Side-chain changes in a minibinder against a bacterial RidA family protein

The target was a bacterial RidA family protein: MPRTRRRAPASPAISTARIFSSNSSSPPAATGENEHMDIVKLGRVTRPGGPNIALGAATSELVSVCLTAPDKSGTLAEQTIGILDVIESHFKTVGSSRAKLLMVQVWLAEISQFAEFRDAWNTWIEGHEPPALSVVTGTTARRDCLVEIRAYAAP

The starting binder had 69 residues: MKMYQIVLSEARITDGEGESTALLVLDEDDNPLTLEEAEQEKQLDIEYLKEKFPGSSVTIEFDLVEVEV

In silico complex, binder last:
């Protein structure tokens, strides 16, 4: 049974803030009943004690997804590929894919791992027009969270 | 045997002047843990953050969800 817990809001002095949500081996299809025709939610997460979030959302013009690795025991490269594959699985539920990426934002826990990130990224994007890419550093609450990725694509 | 996943980690870091900030990770980790293992993960994360923020005190709260073994 899930444990419920209430938390005070994060302070305004947060040095980094990241949305990380649950991932299953079969990400849910876009589940929003969009009676207003404009926005579909991807990967809704409702948990006792946590914020209610979606992993992403889509309109007819834009899809976005943000998450960290489902298996944080992996290397930086493994976490990177794991995140990118889950992002793409969500994109595909709305007719998108890595071929339609517009922008990717990456936070690395350690800048010294940039080369490992670069190699994993270059392998994953090979054969496709690359998007805009931004890579910066950031600290998270978990020592084994090496990377977080946010991506935007066209549907 | 009861196993758990960490679905939220909230760290609060308070510096030597009493100023606090919070770091959050809202994730589902596919690696299930016993309660003892989750407590060990918490202590390792506390030591990690103390190294990142020398001179600060660090507390961590986990939210856990029970999963099948």
């Amino acid at each position: 049974m899930p444990r419920t817990r209430r938390r005070a809001p994060a302070s305004p002095a947060i040095s980094t803030a990241r949305i990380f949500s649950s991932n299953s081996s079969s990400p849910p299809a876009a589940t929003g009943e969009n009676e207003h025709m404009d926005i579909v939610k991807l990967g809704r997460v409702t948990r006792p004690g946590g914020p209610n979030i979606a992993l992403g959302a889509a309109t007819s013009e834009l899809v976005s997804v943000c998450l960290t690795a489902p298996d944080k025991s992996g290397t930086l490269a493994e976490q990177t590929i794991g995140i990118l594959d889950v992002i793409e699985s969500h994109f595909k539920t709305v007719g998108s894919s890595r071929a339609k990426l517009l922008m990717v934002q990456v936070w690395l826990a350690e800048i010294s791992q940039f080369a490992e990130f670069r190699d994993a990224w270059n392998t994953w994007i090979e054969g496709h027009e690359p998007p805009a890419l931004s890579v910066v550093t950031g600290t998270t609450a978990r020592r084994d969270c090496l990377v977080e990725i946010r991506a935007y694509a066209a549907p | 045997m009861k196993m758990y996943q960490i679905v939220l980690s909230e760290a609060r870091i308070t510096d030597g002047e009493g100023e606090s900030t919070a770091l959050l990770v809202l994730d589902e980790d596919d690696n299930p843990l016993t309660l003892e293992e989750a407590e060990q993960e918490k202590q390792l994360d506390i030591e990690y953050l103390k190294e990142k923020f020398p001179g600060s005190s660090v507390t961590i709260e986990f939210d856990l969800v029970e999963v099948e073994v």

Every structure and outcome described here came from computer prediction, not from an assay.

The first candidate combined Val7→Ser, Asp27→Thr and Asp30→Ile, and ranked about level with the start. In the binder's loop, Thr27 made a hydrogen bond to target Lys72 in place of a salt bridge, while Ile30 kept the aspartate's packing and backbone hydrogen bond with target Pro70. Position 7, on the first strand, had no steady partner before or after. The binder shifted without net benefit, and the start remained the parent sequence, the best design so far and the basis for further changes.

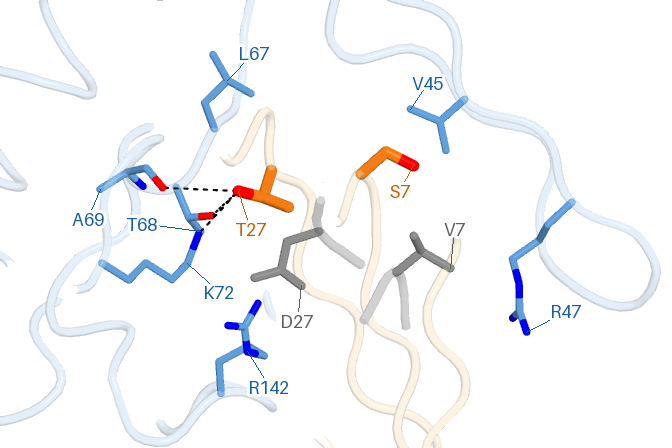
Asp27→Thr and Val7→Ser, with old side chains in gray, new ones in orange, and target residues including Arg47, Thr68 and Lys72 in blue. In every panel, a dashed line is a polar contact in that particular model; a bond that most other predictions lack is treated as absent in the text.

With Val7→Leu, Leu44→Tyr and Asp45→Glu, predicted affinity fell sharply. In the parent's helix, Leu44 had rested on target Arg143, and Asp45 had formed salt bridges with target Arg142 and Arg143. Glutamate keeps the charge but reaches farther, which may have spoiled the fit, although the candidate could not be placed reliably enough to tell.

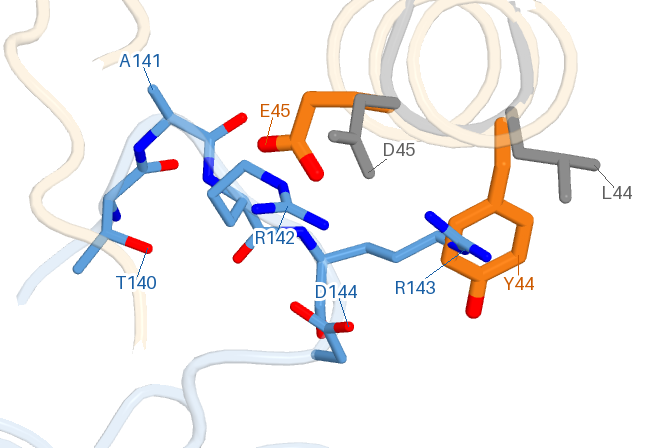
Asp45→Glu and Leu44→Tyr overlaid on the parent pose, with target Arg142, Arg143 and Asp144.

Ala22→Lys, Glu28→Pro and Phe62→Leu together ranked far lower, with no dependable binding mode. Binder Ala22 had lacked a steady partner, while Glu28 and Phe62 had only grazed target Pro70 and Arg142, respectively. Such light contacts did not explain the loss, which may have reflected strain in the binder's own fold.

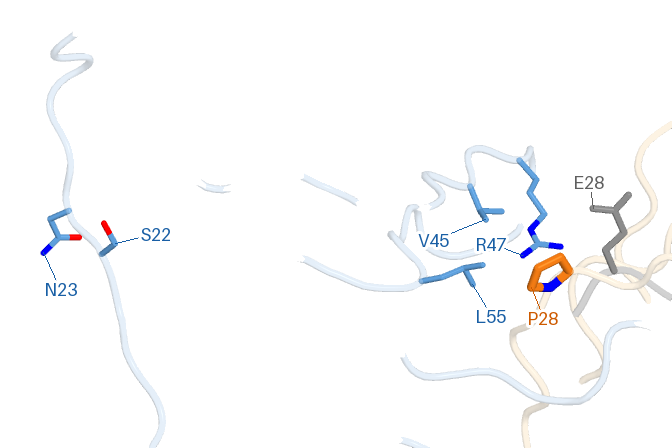
Glu28→Pro with target Ser22, Asn23, Val45 and Arg47.

The combination of Asp27→Leu, Leu44→Gln and Asp45→Trp was computed to be strongly unfavorable. It removed the binder carboxylates that had paired with target Lys72, Arg142 and Arg143. Lost charge pairing was a plausible cause, but the new interface was too uncertain to read.

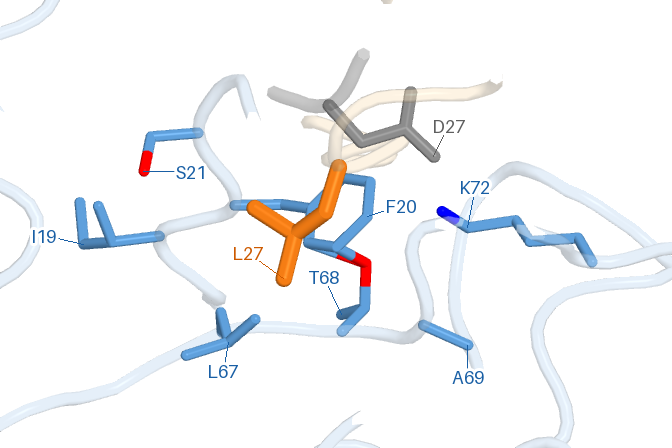
Asp27→Leu overlaid on the parent pose, with target Leu67, Thr68 and Lys72.

Glu10→Asn, Glu61→Asp and Leu64→Ile were predicted to diminish binding greatly, leaving the binder's placement unclear. These positions lay on its first and third strands, and none had steadily touched the target, so the contacts offered no explanation.

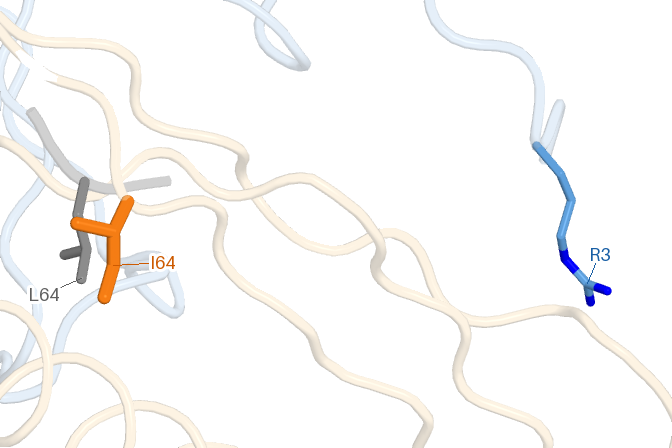
Leu64→Ile with target Arg3.

Glu28→Gln alone left predicted affinity about the same. Acid and amide both merely brushed target Pro70, suggesting that this loop charge mattered little in that setting. A shift brought binder Leu8 against target Pro51 and binder Asp27 against target Leu67, but the change was not kept.

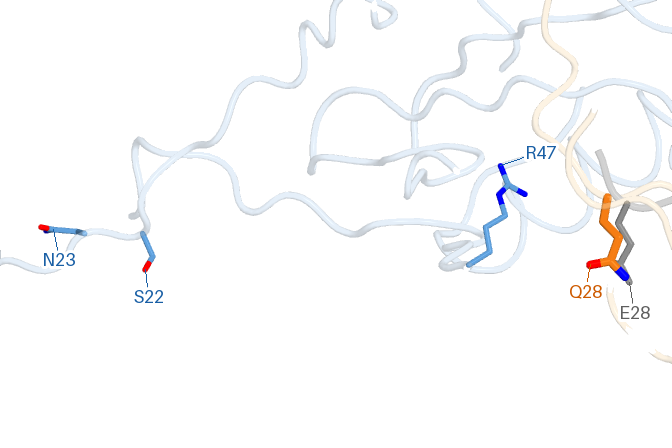
Glu28→Gln with target Ser22, Asn23 and Arg47.

With Leu8→Trp, Asp30→Ile and Leu33→Ile, predicted affinity rose. On the binder's first strand, Leu8 had scarcely reached target Pro51, whereas Trp8 lay across Gly49, Gly50 and Pro51. Glycines leave their backbone exposed, and together with a proline they offer a good surface for a flat aromatic ring. Binder Ile30 kept its hold on target Pro70 and extended its packing to Asp71, while position 33 still made no steady contact. The pose shifted, costing binder Glu41 its salt bridge to target Arg142. Tryptophan seemed a likely contributor but was not tested alone, and all three changes entered the parent sequence.

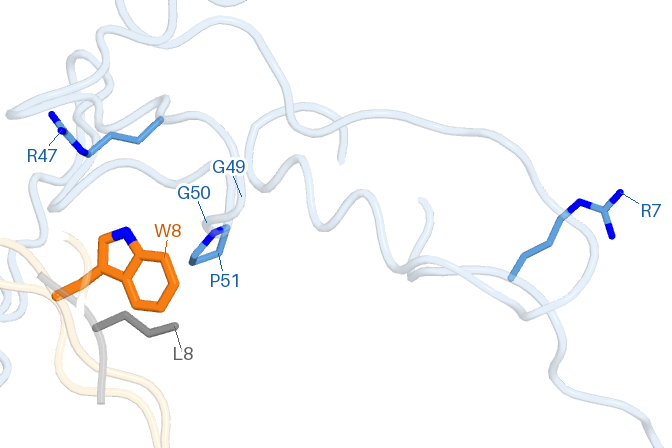
Leu8→Trp with target Arg47, Gly49, Gly50 and Pro51.

A candidate carrying Leu23→Asn, Ile30→Trp and Glu41→Trp ranked far below this new parent and had no reliable pose. Leu23, on the binder's second strand, had covered target Thr139, Thr140 and Ala141, a patch that polar asparagine might suit poorly. Extra bulk beside target Pro70, or loss of the salt bridge from binder Glu41 to target Arg143, could also have contributed.

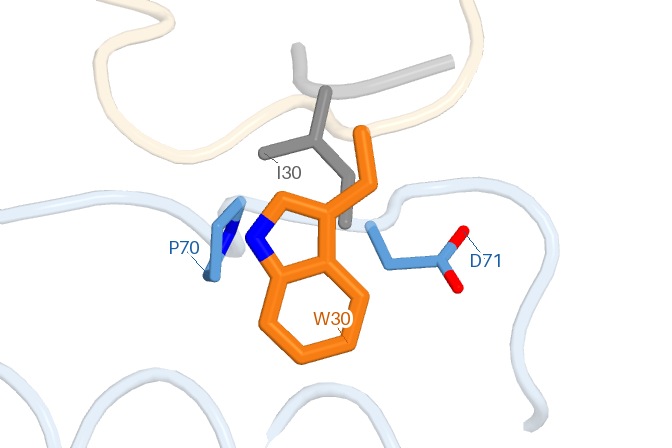
Ile30→Trp overlaid on the parent pose, with target Pro70 and Asp71.

Asp45→Tyr by itself was computed to be unfavorable. The helix aspartate had paired with target Arg142 and Arg143 and hydrogen-bonded to the latter's backbone. Tyrosine instead packed along target Thr140 through Arg143 and bonded to the backbone of Thr140, while the binder shifted and its Tyr48 lost contact with target Arg143. Broader packing apparently did not repay the lost charge pairing.

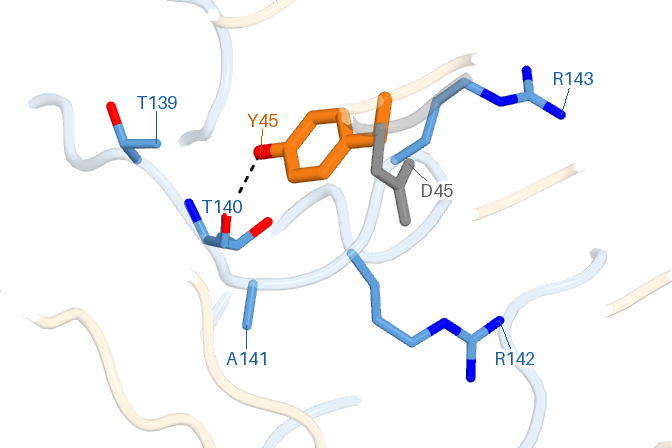
Asp45→Tyr with target Thr139 through Arg143, the earlier binder overlaid on the new pose.

Val7→Ser, Asp27→Thr and Tyr48→Asn were predicted to boost binding and were carried forward. Binder Val7 had simply leaned on target Arg47, whereas Ser7 hydrogen-bonded to it through both backbone and side chain. Binder Asp27, which in this parent lay against target Leu67 and Thr68, gave way to a threonine bonded to the side chain and backbone of Thr68 and, through its own backbone, to target Lys72. In the helix, Asn48 kept contact with target Arg143 but not Arg142. Binder Leu26 gained a backbone bond to target Arg47, although binder Asp45 and Asp63 lost salt bridges to target Arg142 and Arg47, respectively. The same serine and threonine had brought no gain in the first candidate, so the benefit may have depended on Asn48 or on the altered parent.

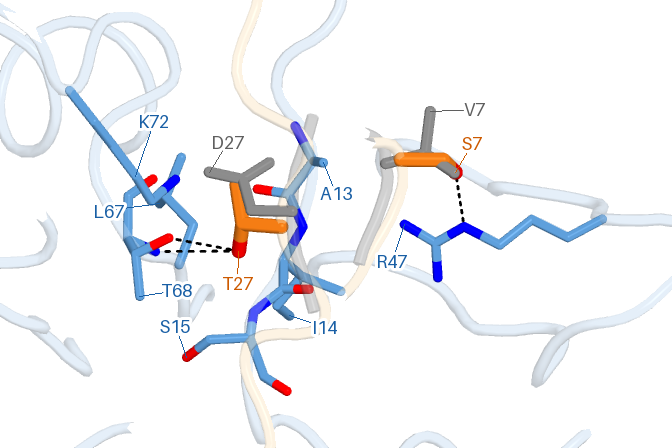
Asp27→Thr and Val7→Ser with target Arg47, Leu67, Thr68 and Lys72, the earlier binder overlaid on the new pose.

After Leu26→Phe, Asp29→Asn and Asp45→Tyr, predicted affinity fell steeply and no clear pose emerged. In the binder's loop, Leu26 had packed against target Ile53 and Asp29 had paired with target Arg142. The candidate removed acids facing both target Arg142 and Arg143, perhaps compounding the penalty seen with Tyr45 alone.

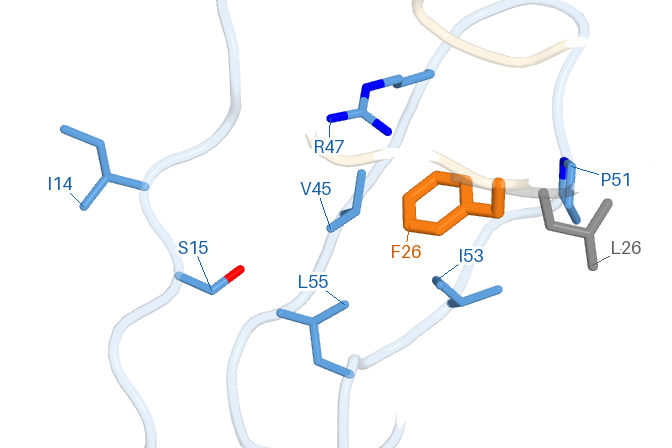
Leu26→Phe with target Val45, Arg47, Pro51 and Ile53.

Gln5→Tyr, Leu23→Trp and Asn31→Thr ranked much lower. Binder Gln5 had lacked a steady partner, but Leu23 had fitted against target Thr139 to Ala141, and Asn31 had hydrogen-bonded to target Asp71. Crowding by tryptophan or loss of that bond might have been responsible, though no trustworthy pose was available to distinguish them.

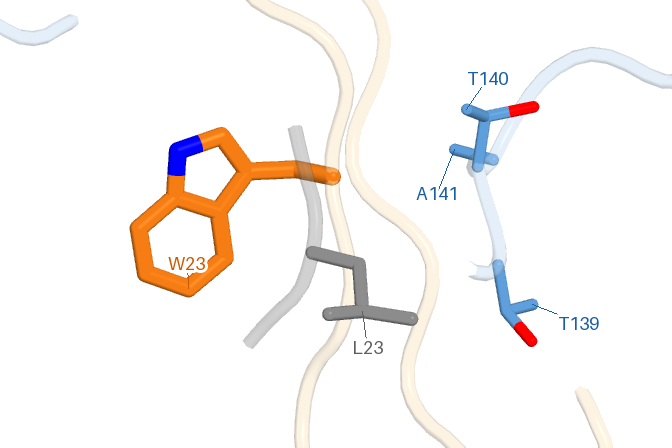
Leu23→Trp with target Thr139, Thr140 and Ala141.

The single change Ser57→Thr was computed to be highly unfavorable, and the binder's position became uncertain. Ser57, on its third strand, had made no steady target contact, so the interface did not explain why an added methyl group cost so much.

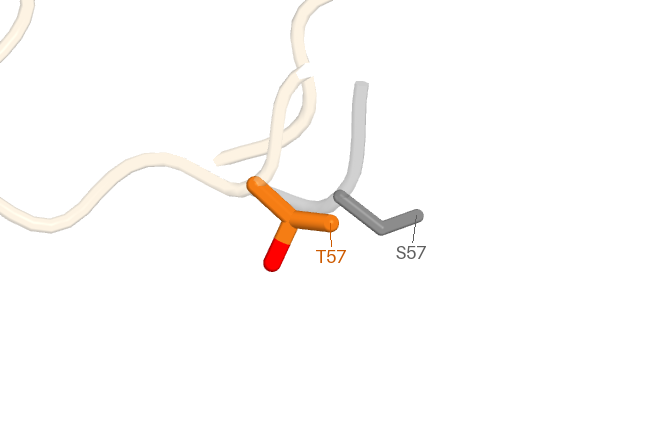
Ser57→Thr, with no target residue near enough to be drawn.

Glu41→Pro, Lys52→Leu and Glu68→Pro were predicted to diminish binding severely, with no well-defined complex. Binder Glu41 and Lys52 had formed salt bridges with target Arg143 and Glu110, respectively, while Glu68 had no regular partner. Besides removing those pairs, the candidate put proline, which lacks a backbone amide hydrogen, into the helix and may have distorted it.

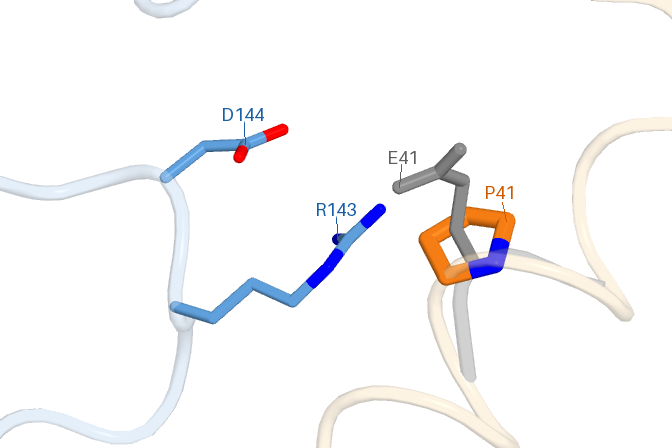
Glu41→Pro overlaid on the parent pose, with target Arg143 and Asp144.

The loop changes Leu26→Val, Thr27→His and Asn31→Asp ranked far lower and gave no credible placement. Histidine probably could not reproduce threonine's hydrogen bonds to target Thr68, and valine had less reach toward target Ile53. Binder Asp31 would also have faced a like charge in target Asp71.

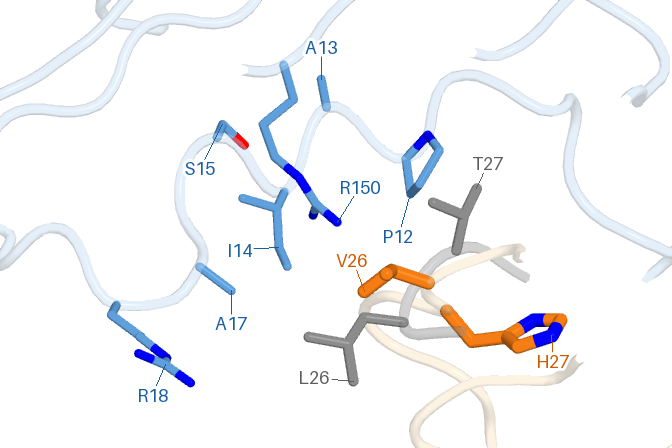
Thr27→His and Leu26→Val with target Pro12 through Ser15, Arg18 and Arg150.

With Trp8→Glu, Leu23→Phe and Lys52→Gly, predicted affinity fell a long way. The binder lost the ring that had covered target Arg47, Gly50 and Pro51, gained bulk opposite target Thr139 to Ala141, and gave up its salt bridge to target Glu110. The resulting pose was unreliable, and no one change could be blamed.

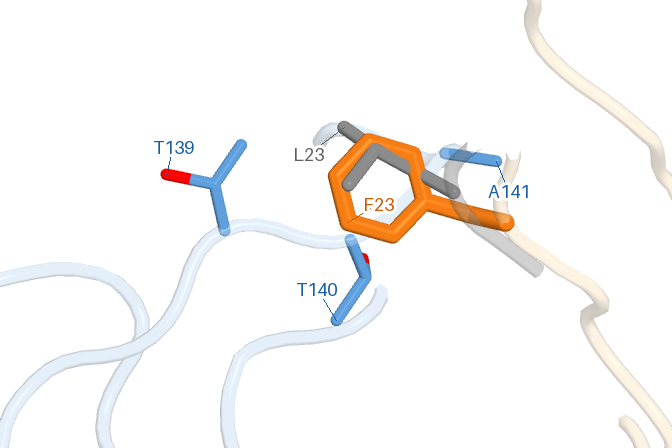
Leu23→Phe overlaid on the parent pose, with target Thr139, Thr140 and Ala141.

Gln5→Arg, Thr27→Asp and Ser57→Thr were computed to be very unfavorable, leaving the binding geometry in doubt. Of these binder positions, only 27 had steadily engaged the target, at Thr68 and Lys72. Because Ser57→Thr had caused a large drop alone, the result said little about restoring the aspartate.

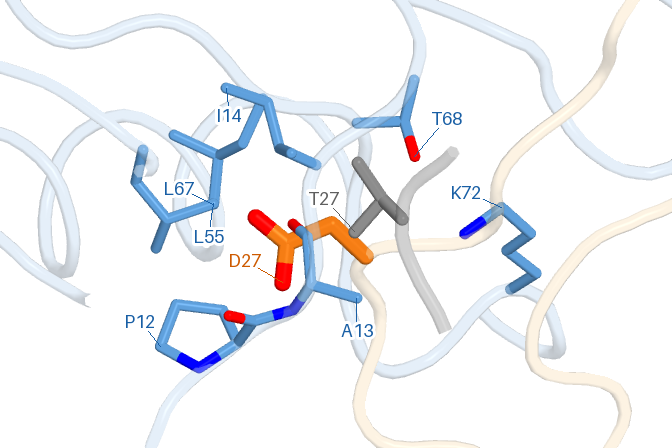
Thr27→Asp overlaid on the parent pose, with target Leu67, Thr68 and Lys72.

The strand changes Glu19→Lys, Leu24→Met and Phe62→Tyr ranked higher and joined the parent sequence. Binder position 19 still had no steady partner, Met24 newly grazed target Ala141, and Tyr62 brushed target Arg3 as well as Arg142. Binder Asp29 stopped packing against target Lys72. These small differences did not account for the gain.

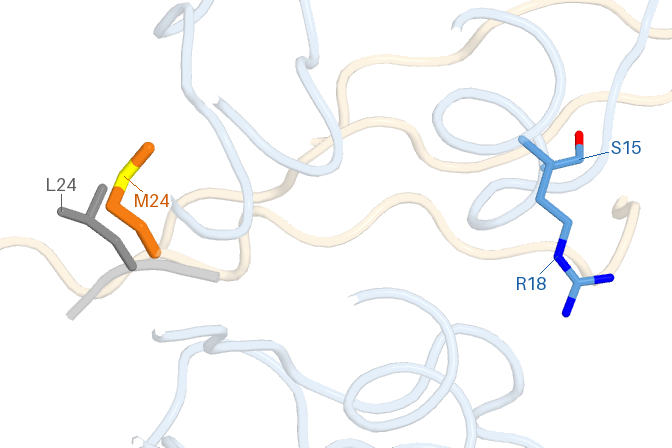
Leu24→Met with target Ser15 and Arg18.

Glu41→Arg alone was predicted to boost binding and was retained. The helix glutamate had paired with target Arg143 while lying near the like charge of target Asp144. Arginine instead formed a salt bridge with Asp144, though it approached the positive charge of target Arg142. Elsewhere, binder Asp63 gained a salt bridge to target Arg3. With binder acids at 29 and 45 already facing the arginine pair, position 41 may have been better spent on the neighboring aspartate.

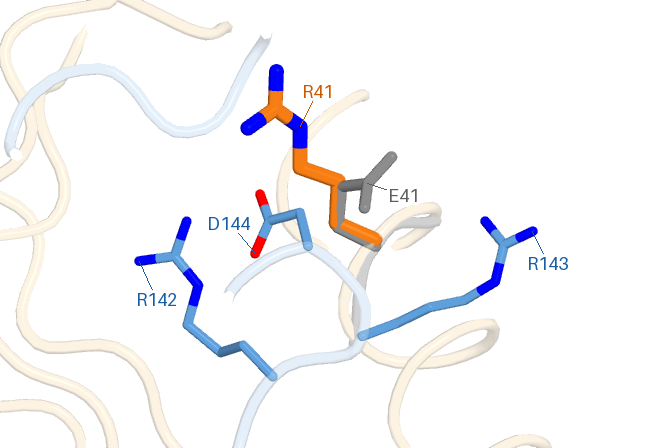
Glu41→Arg with target Arg142, Arg143 and Asp144.

That candidate was the best overall, ranking far above the start with a confidently predicted interface. It carried Val7→Ser, Leu8→Trp, Glu19→Lys, Leu24→Met, Asp27→Thr, Asp30→Ile, Leu33→Ile, Glu41→Arg, Tyr48→Asn and Phe62→Tyr.

Its sequence was: MKMYQISWSEARITDGEGKSTALMVLTEDINPITLEEAEQRKQLDIENLKEKFPGSSVTIEYDLVEVEV

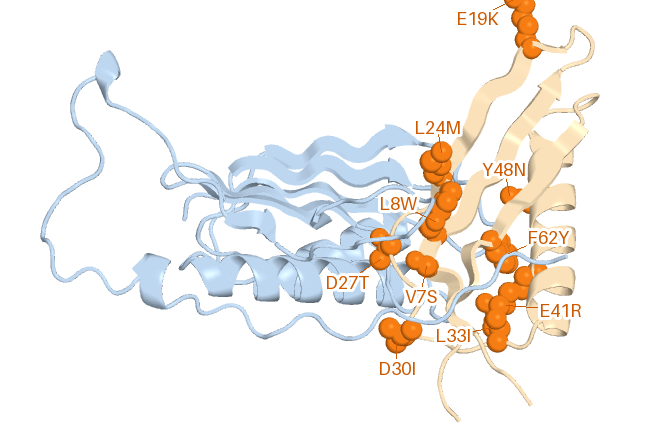
The whole final complex, with the target in pale blue, the binder in pale orange, and side chains that differ from the start as orange spheres.

Against the target's loops, the predictions favored nonpolar packing supported by small hydrogen-bonding side chains. The preferred binder had tryptophan at 8 over target Gly50 and Pro51, leucine at 23 on target Thr139 to Ala141, leucine at 26 on target Ile53, and isoleucine at 30 on target Pro70. Binder hydroxyls at 7 and 27 engaged target Arg47 and Thr68, and an amide at 31 met target Asp71. Most of these preferences were inferred from changes made in groups.

The predictions also favored charges matched to individual neighbors: binder acids at 29 and 45 facing target Lys72, Arg142 and Arg143, arginine at 41 for target Asp144, and lysine at 52 for target Glu110. In the final complex, the binder's third strand also ran along the target's arginine-rich N-terminal segment, with backbone hydrogen bonds from Leu64 and Glu66 and salt bridges from Asp63 and Glu66.

The changes most clearly disfavored were tyrosine at binder position 45 and threonine at 57, each tested alone. Polar or aromatic replacements at 23, histidine at 27, and proline in the helix or contact loop appeared only in combinations that ranked far lower, so the predictions argued against them less directly.